The target is an archaeal type II toxin-antitoxin system toxin of the RelE/ParE family, possibly a single domain of it.

Target sequence: MIYTLIFRENWDRYFSKMDRMTQERIWKKIMQLKNEGSYRGLRYGVNLCVVEVGQHRICFSVDEKQKTKKIYFIGDHKEYEKWYMSF

Starting nanobody, numbered sequentially along the chain: QVQLVESGGGLVQAGDSLRLSCAASGRTSGVVLVAWFRQAPGKEREFVAAIQKYPGTTYYADSVRGRFTISKDNAKNTVNLRMNSLKSEDTAIYYCAAANEFNEDEISDPDFYEYWGQGTQVTVSS

All structures and effects on binding described here are a model's predictions, plausible but unmeasured.

## Trial 1: Position 102

Nanobody Phe102, in CDR3, forms a backbone hydrogen bond with target Leu5 and rests against target Met31. Mutating Phe102 to Met scores above the starting design, and the variant becomes the template, the running best on which later trials are built. Both contacts persist, so they do not explain the gain.

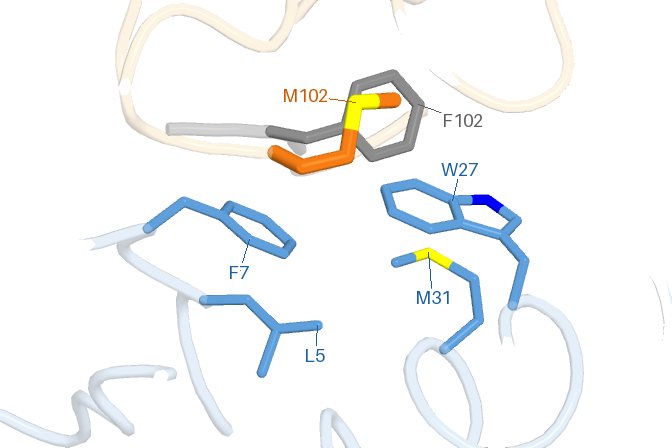
Phe102 to Met, with the old side chain in gray, the new in orange, and target Leu5, Phe7, Trp27 and Met31 in blue. Only one of the repeated predictions is pictured each time, with dashes for its possible hydrogen bonds; the text goes by what most predictions agree on, which may be fewer bonds.

## Trial 2: Position 52

Gln52 of CDR2 only grazes target Trp27. Changing Gln52 to Arg is expected to hurt binding. The model cannot place this variant reliably, perhaps because a long, charged side chain is hard to accommodate beside the indole.

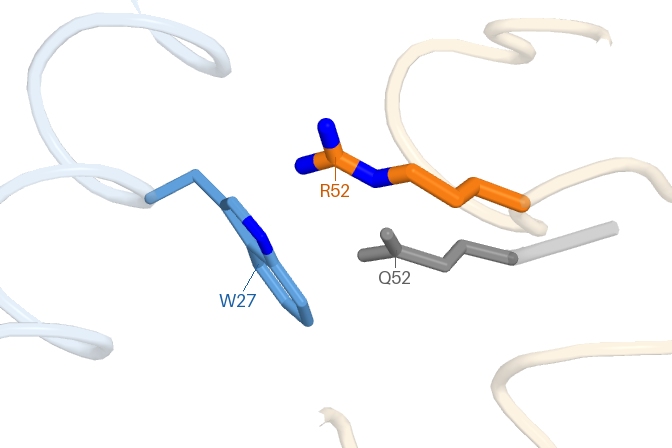
Gln52 to Arg beside target Trp27.

## Trial 3: Position 55

Pro55, also in CDR2, lies against target Trp27. The mutation of Pro55 to Asp is computed to be unfavorable. Aspartate keeps that packing and adds a hydrogen bond to Trp27, but nanobody Lys53 loses its salt bridge to target Asp12 and nanobody Ser29 its hydrogen bond to target Glu9. These losses may outweigh the gains in this pose.

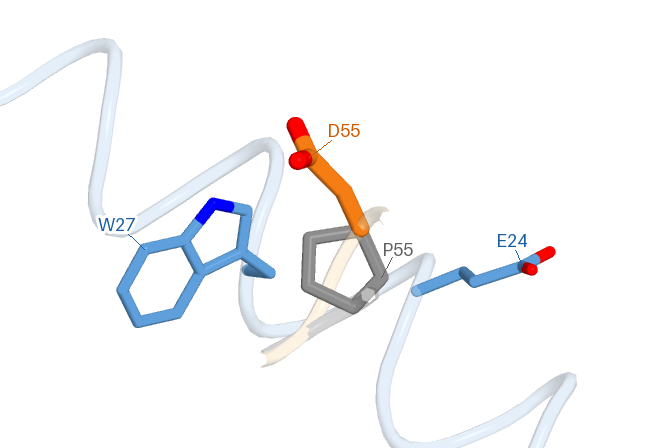
Pro55 to Asp near target Glu24 and Trp27.

## Trial 4: Position 104

Glu104 of CDR3 forms a salt bridge with target Lys34. Shortening Glu104 to Asp scores level with the template, which is retained. The aspartate hardly reaches the lysine, suggesting that this ion pair contributes little.

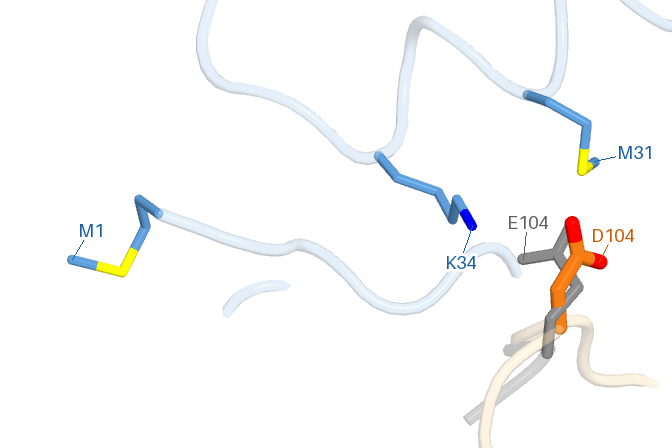
Glu104 to Asp with target Met1, Met31 and Lys34.

## Trial 5: Position 30

Gly30 of CDR1 skims target Phe7, Arg8, Glu9 and Trp11. Replacing Gly30 with Trp scores below the template. No dependable pose emerges, probably because an indole needs more room than is available so close to the target.

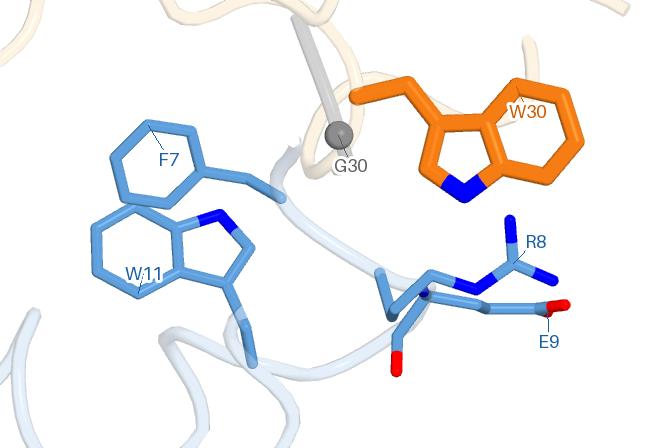
Gly30 to Trp near target Phe7, Arg8, Glu9 and Trp11.

## Trial 6: Position 32

Val32 of CDR1 nestles against the rings of target Phe7 and Trp11. Mutating Val32 to Phe is expected to hurt greatly, and the binding mode becomes uncertain. Although the chemistry remains hydrophobic, a third ring may overfill the space.

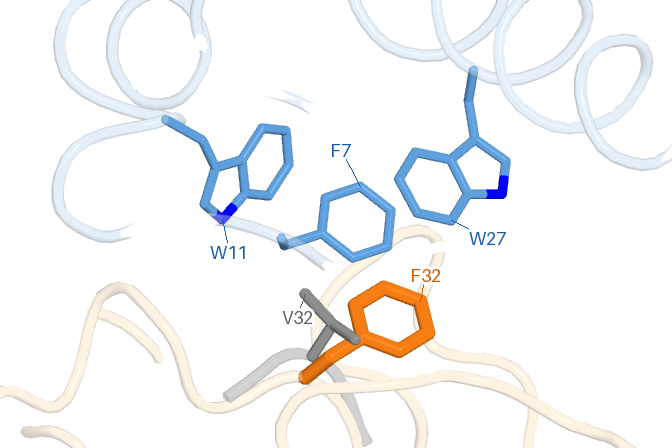
Val32 to Phe among target Phe7, Trp11 and Trp27.

## Trial 7: Position 101

Glu101 of CDR3 leans on Thr4 in the target's strand. Trimming Glu101 to Ala scores far above the template and is carried forward. Alanine only brushes target Thr4, Leu5 and Ile6, but nanobody Asn103 now packs against and hydrogen-bonds to Thr4, while the backbone of nanobody Tyr54 bonds to target Trp27. Removing a long, charged side chain from this uncharged stretch plausibly lets the loops settle better.

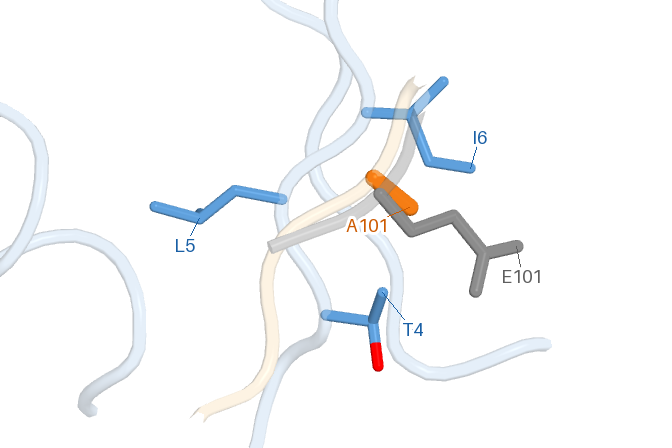
Glu101 to Ala along target Thr4, Leu5 and Ile6.

## Trial 8: Position 54

Tyr54 of CDR2 sits among the target's helices, touching Trp11, Phe15, Gln23 and Trp27 and hydrogen-bonding to Asp12 and, through its backbone, Trp27. The change of Tyr54 to Lys is computed to be highly unfavorable. The model finds no convincing pose, presumably because a slender, charged chain cannot replace a broad ring in these aromatic surroundings.

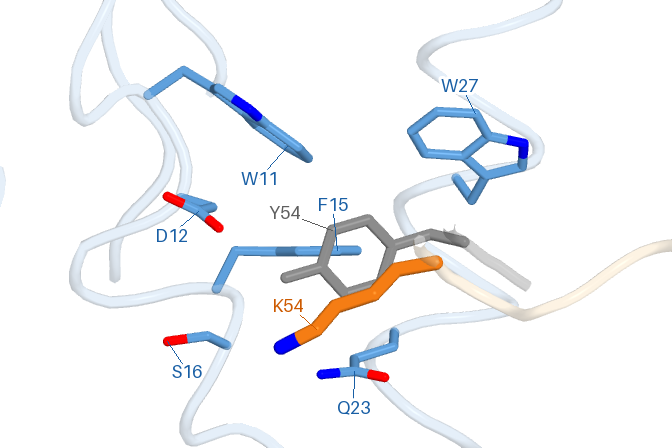
Tyr54 to Lys with target Trp11, Asp12, Phe15, Ser16, Gln23 and Trp27.

## Trial 9: Positions 34, 52 and 102

This trial combines Val34 to Thr, Gln52 to Arg and Met102 to Phe. In the template, Val34 has no stable target contact, Gln52 grazes target Trp27, and Met102 engages target Leu5 and Met31. The combination scores below the template. Thr34 stays clear of the target, while Arg52 and Phe102 both press on Trp27. Nanobody Tyr54 loses its hold on that residue, and position 102 its backbone bond to Leu5. Crowding around Trp27 is a possible cause, though no single mutation can be blamed.

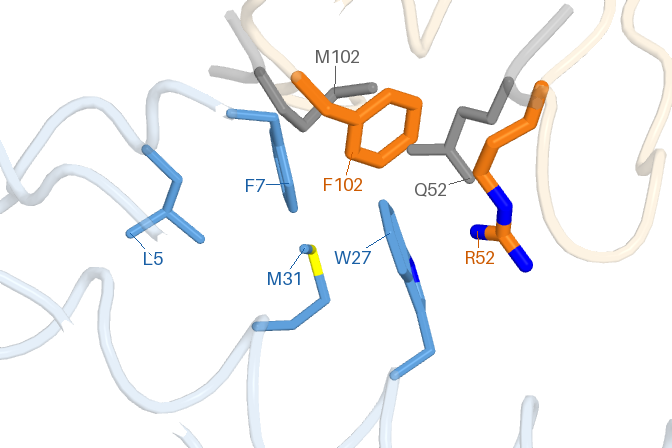
Met102 to Phe and Gln52 to Arg with target Leu5, Phe7, Trp27 and Met31.

## Trial 10: Position 30

Gly30 lightly touches target Phe7, Arg8, Glu9 and Trp11. Mutating Gly30 to Ala is computed to be about neutral, and the template stands. The same faint contacts remain, so there appears to be room for a methyl group, unlike the earlier indole.

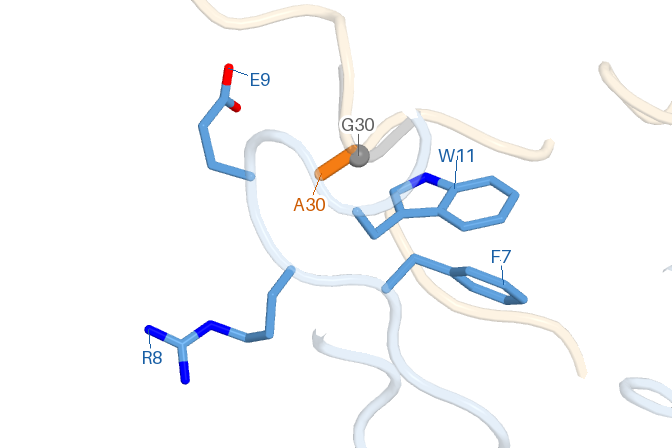
Gly30 to Ala near target Phe7, Arg8, Glu9 and Trp11.

## Trial 11: Position 52

Gln52, still at the edge of target Trp27, is mutated to Arg alone, now in the template containing Ala101. The variant scores far below the template. Arginine makes only glancing contact with target Trp27 and Met31, while the contacts that nanobody Tyr54 and Asn103 gained in trial 7 disappear. It seems to unsettle the interface while offering little in return.

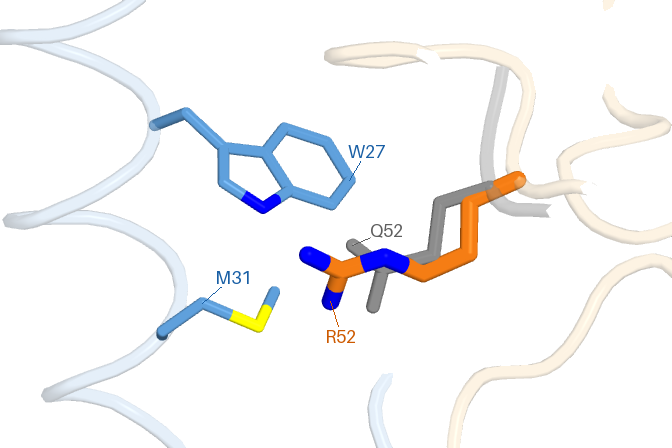
Gln52 to Arg beside target Trp27 and Met31.

## Trial 12: Positions 29, 54 and 105

The mutations are Ser29 to Glu, Tyr54 to Phe and Asp105 to Leu. Ser29, in CDR1, hydrogen-bonds to target Glu9, Asn10 and Trp11, Tyr54 occupies its aromatic site, and Asp105 of CDR3 has no lasting contact. Together they are expected to hurt severely. Glu29 brings a negative charge close to target Glu9, Phe54 loses contact with target Trp11 and Asp12, and Leu105 scarcely meets target Ile2. Repulsion and the missing hydroxyl are both plausible causes, but cannot be separated.

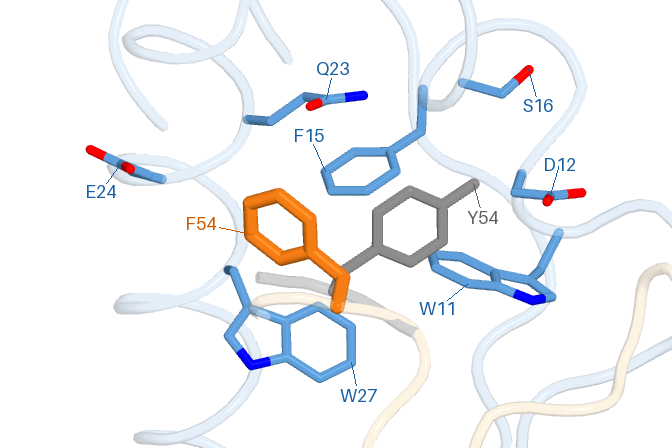
Tyr54 to Phe with target Trp11, Asp12, Phe15, Ser16, Gln23, Glu24 and Trp27.

## Trial 13: Position 102

Met102 pairs its backbone with target Leu5 and its side chain with target Met31. Mutating Met102 to Tyr is computed to be unfavorable. Both contacts survive, but nanobody Tyr54 loses its backbone bond to target Trp27. As trial 1 also suggests, a flexible chain may fit this pose more easily than a ring.

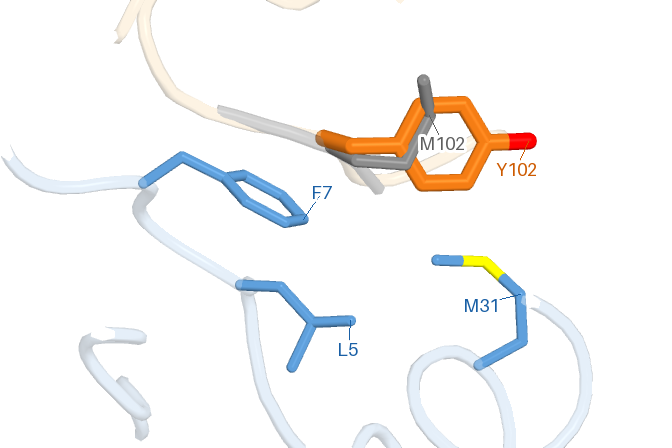
Met102 to Tyr with target Leu5, Phe7 and Met31.

## Trial 14: Positions 29, 55 and 100

Here Ser29 changes to Gly, Pro55 to Arg and Asn100 to Gly. Beforehand, Ser29 bonds to target Glu9, Asn10 and Trp11, Pro55 rests on target Trp27, and Asn100 of CDR3 pairs backbones with target Phe7. The set scores below the template. Arg55 and Gly100 preserve their predecessors' contacts, but Gly29 keeps only its backbone bond to Trp11, and nanobody Lys53 and Tyr54 lose their polar links to target Asp12. These shared losses may outweigh the few gains elsewhere.

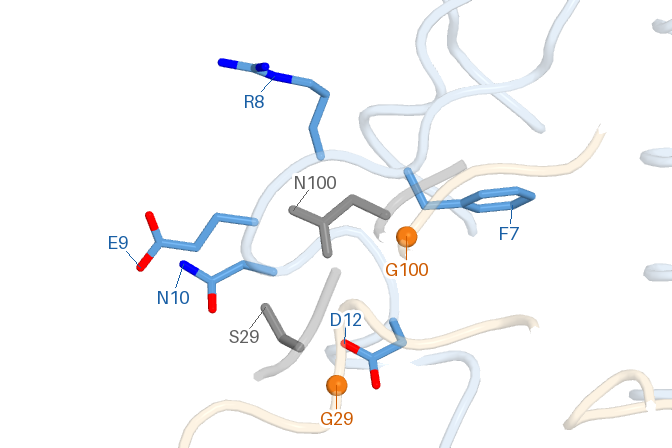
Ser29 to Gly and Asn100 to Gly with target Phe7, Arg8, Glu9, Asn10 and Asp12.

## Trial 15: Position 101

Ala101 brushes target Thr4, Leu5 and Ile6. Reducing Ala101 to Gly is expected to hurt. Only the faint touch on Thr4 is lost, which explains little, but glycine may make the backbone too flexible where it pairs with the target's strand.

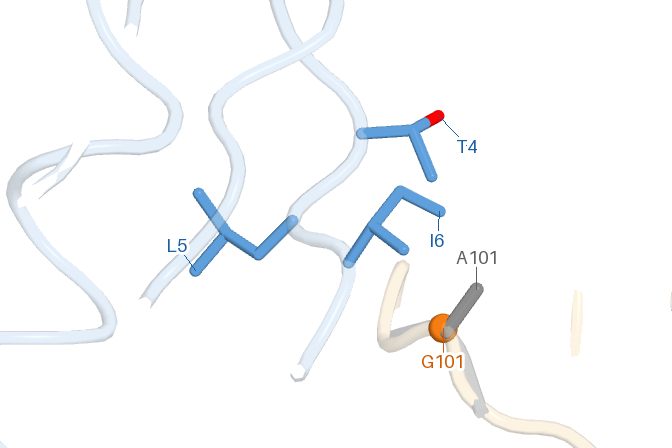
Ala101 to Gly along target Thr4, Leu5 and Ile6.

## Trial 16: Position 29

Ser29 hydrogen-bonds to target Glu9 and the backbone of Asn10, and through its own backbone to Trp11. Mutating Ser29 to Tyr scores far below the template. The ring lies on Glu9, which nanobody Arg27 no longer touches, and only the bond to Trp11 survives. Bulk appears to be a poor substitute for a compact hydrogen-bonding group.

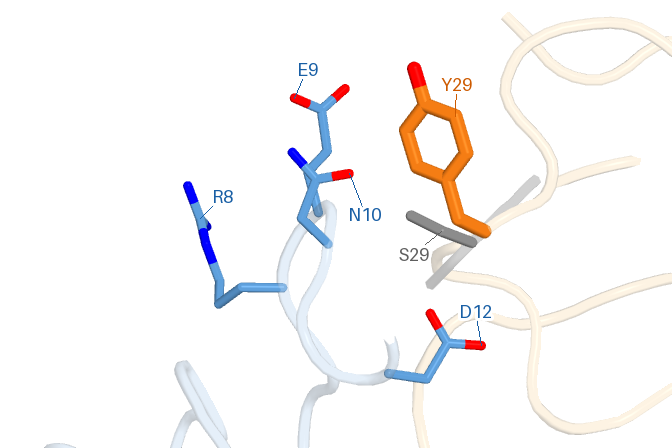
Ser29 to Tyr near target Arg8, Glu9, Asn10 and Asp12.

## Trial 17: Positions 27, 29 and 32

CDR1 receives Arg27 to Lys, Ser29 to Val and Val32 to Ala. Arg27 lies against target Glu9, Ser29 supplies its hydrogen bonds, and Val32 touches target Phe7 and Trp11. The result is computed to be strongly unfavorable, with no trustworthy pose. Removing a hydroxyl and hydrophobic bulk together may leave the loop poorly anchored, though the individual effects are unknown.

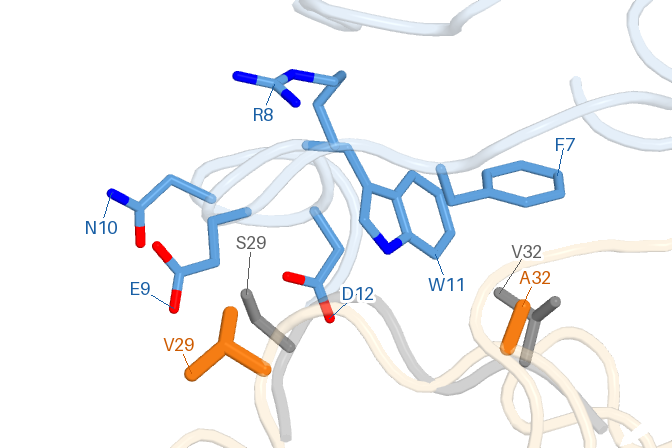
Ser29 to Val and Val32 to Ala beside target residues Phe7 through Asp12.

## Trial 18: Positions 30, 55 and 102

This trial joins Gly30 to Ala, Pro55 to Asp and Met102 to Phe. Gly30 skims target Phe7, Arg8, Glu9 and Trp11, Pro55 rests on target Trp27, and Met102 engages target Leu5 and Met31. The combination scores above the template and replaces it.

The pose shifts, and the Ala30 backbone bonds to target Trp11 and Asp12. Nanobody Arg27 and Ser29 leave target Glu9 for Asp12, forming a salt bridge and a hydrogen bond respectively, and Arg27 also bonds to target Asn10. Asp55 hydrogen-bonds to Trp27, while Phe102 keeps methionine's contacts. None of these residues was favored in earlier single comparisons, so the gain probably arises from their combination and the rearranged pose.

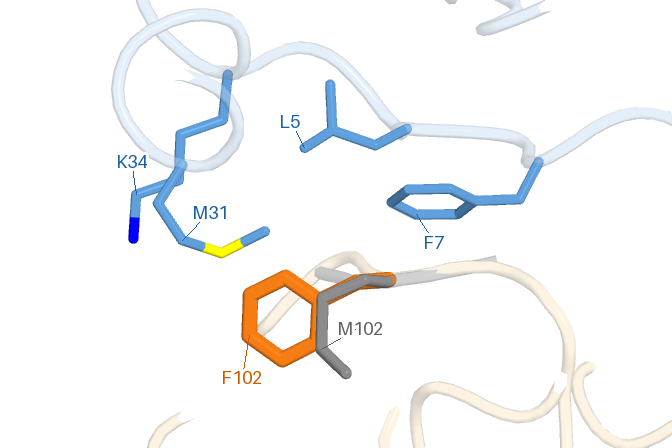
Met102 to Phe with target Leu5, Phe7, Met31 and Lys34.

## Trial 19: Position 29

Ser29 now hydrogen-bonds to target Asp12. Mutating Ser29 to Asn makes no appreciable difference to the score, and the template is kept. Asparagine lies against target Asp12 and Ser16, perhaps offsetting the loss of the bonds from serine and nanobody Ala30 to Asp12.

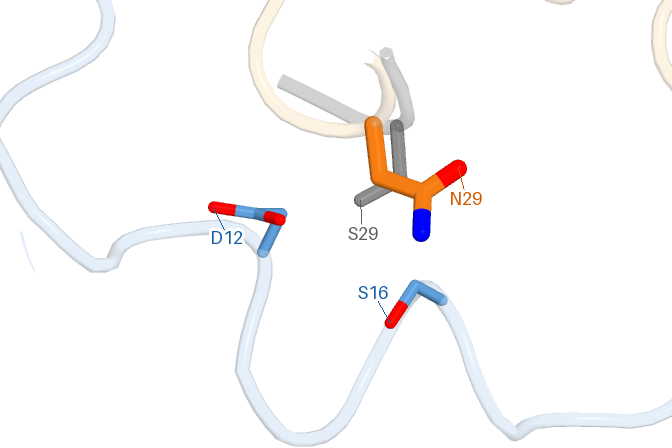
Ser29 to Asn beside target Asp12 and Ser16.

## The resulting design

The best design comes from trial 18. It carries Gly30 to Ala, Pro55 to Asp and Glu101 to Ala, with Phe102 restored, and scores far above the starting nanobody with a confidently predicted interface.

Final sequence: QVQLVESGGGLVQAGDSLRLSCAASGRTSAVVLVAWFRQAPGKEREFVAAIQKYDGTTYYADSVRGRFTISKDNAKNTVNLRMNSLKSEDTAIYYCAAANAFNEDEISDPDFYEYWGQGTQVTVSS

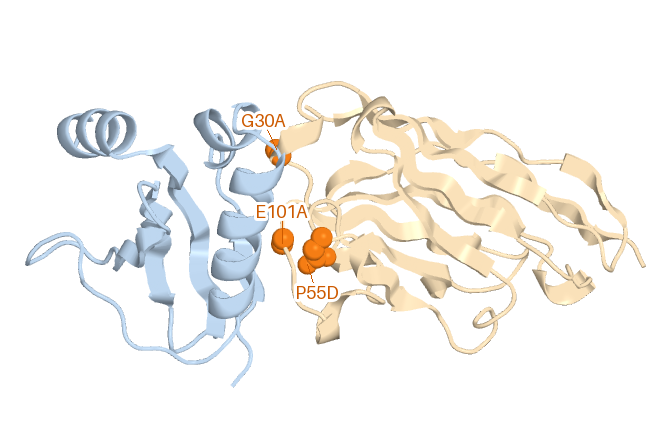
The final complex, with the target in pale blue, the nanobody in pale orange, and side chains differing from the start as orange spheres.

## What the predictions favor

The predictions favor a CDR3 that runs along the target's strand, with nanobody positions 100 and 102 pairing backbones with target Phe7 and Leu5. Between them, alanine at 101 is preferred to glutamate or glycine. Position 102 suits a hydrophobic side chain against target Met31, methionine or phenylalanine depending on context. The salt bridge from position 104 to target Lys34 appears dispensable.

Target Phe7, Trp11, Phe15 and Trp27 form an aromatic surface best met by valine at nanobody position 32 and tyrosine at 54. Around target Asn10 and Asp12, the favored CDR1 has arginine at 27, a small polar residue at 29 and a very small one at 30. Alanine at 30 and aspartate at 55 are favored only in the combination that shifts the pose. The predictions argue against aromatic bulk at 29, 30 and 32, arginine at 52, lysine at 54, tyrosine at 102 and, less certainly, negative charge beside target Glu9.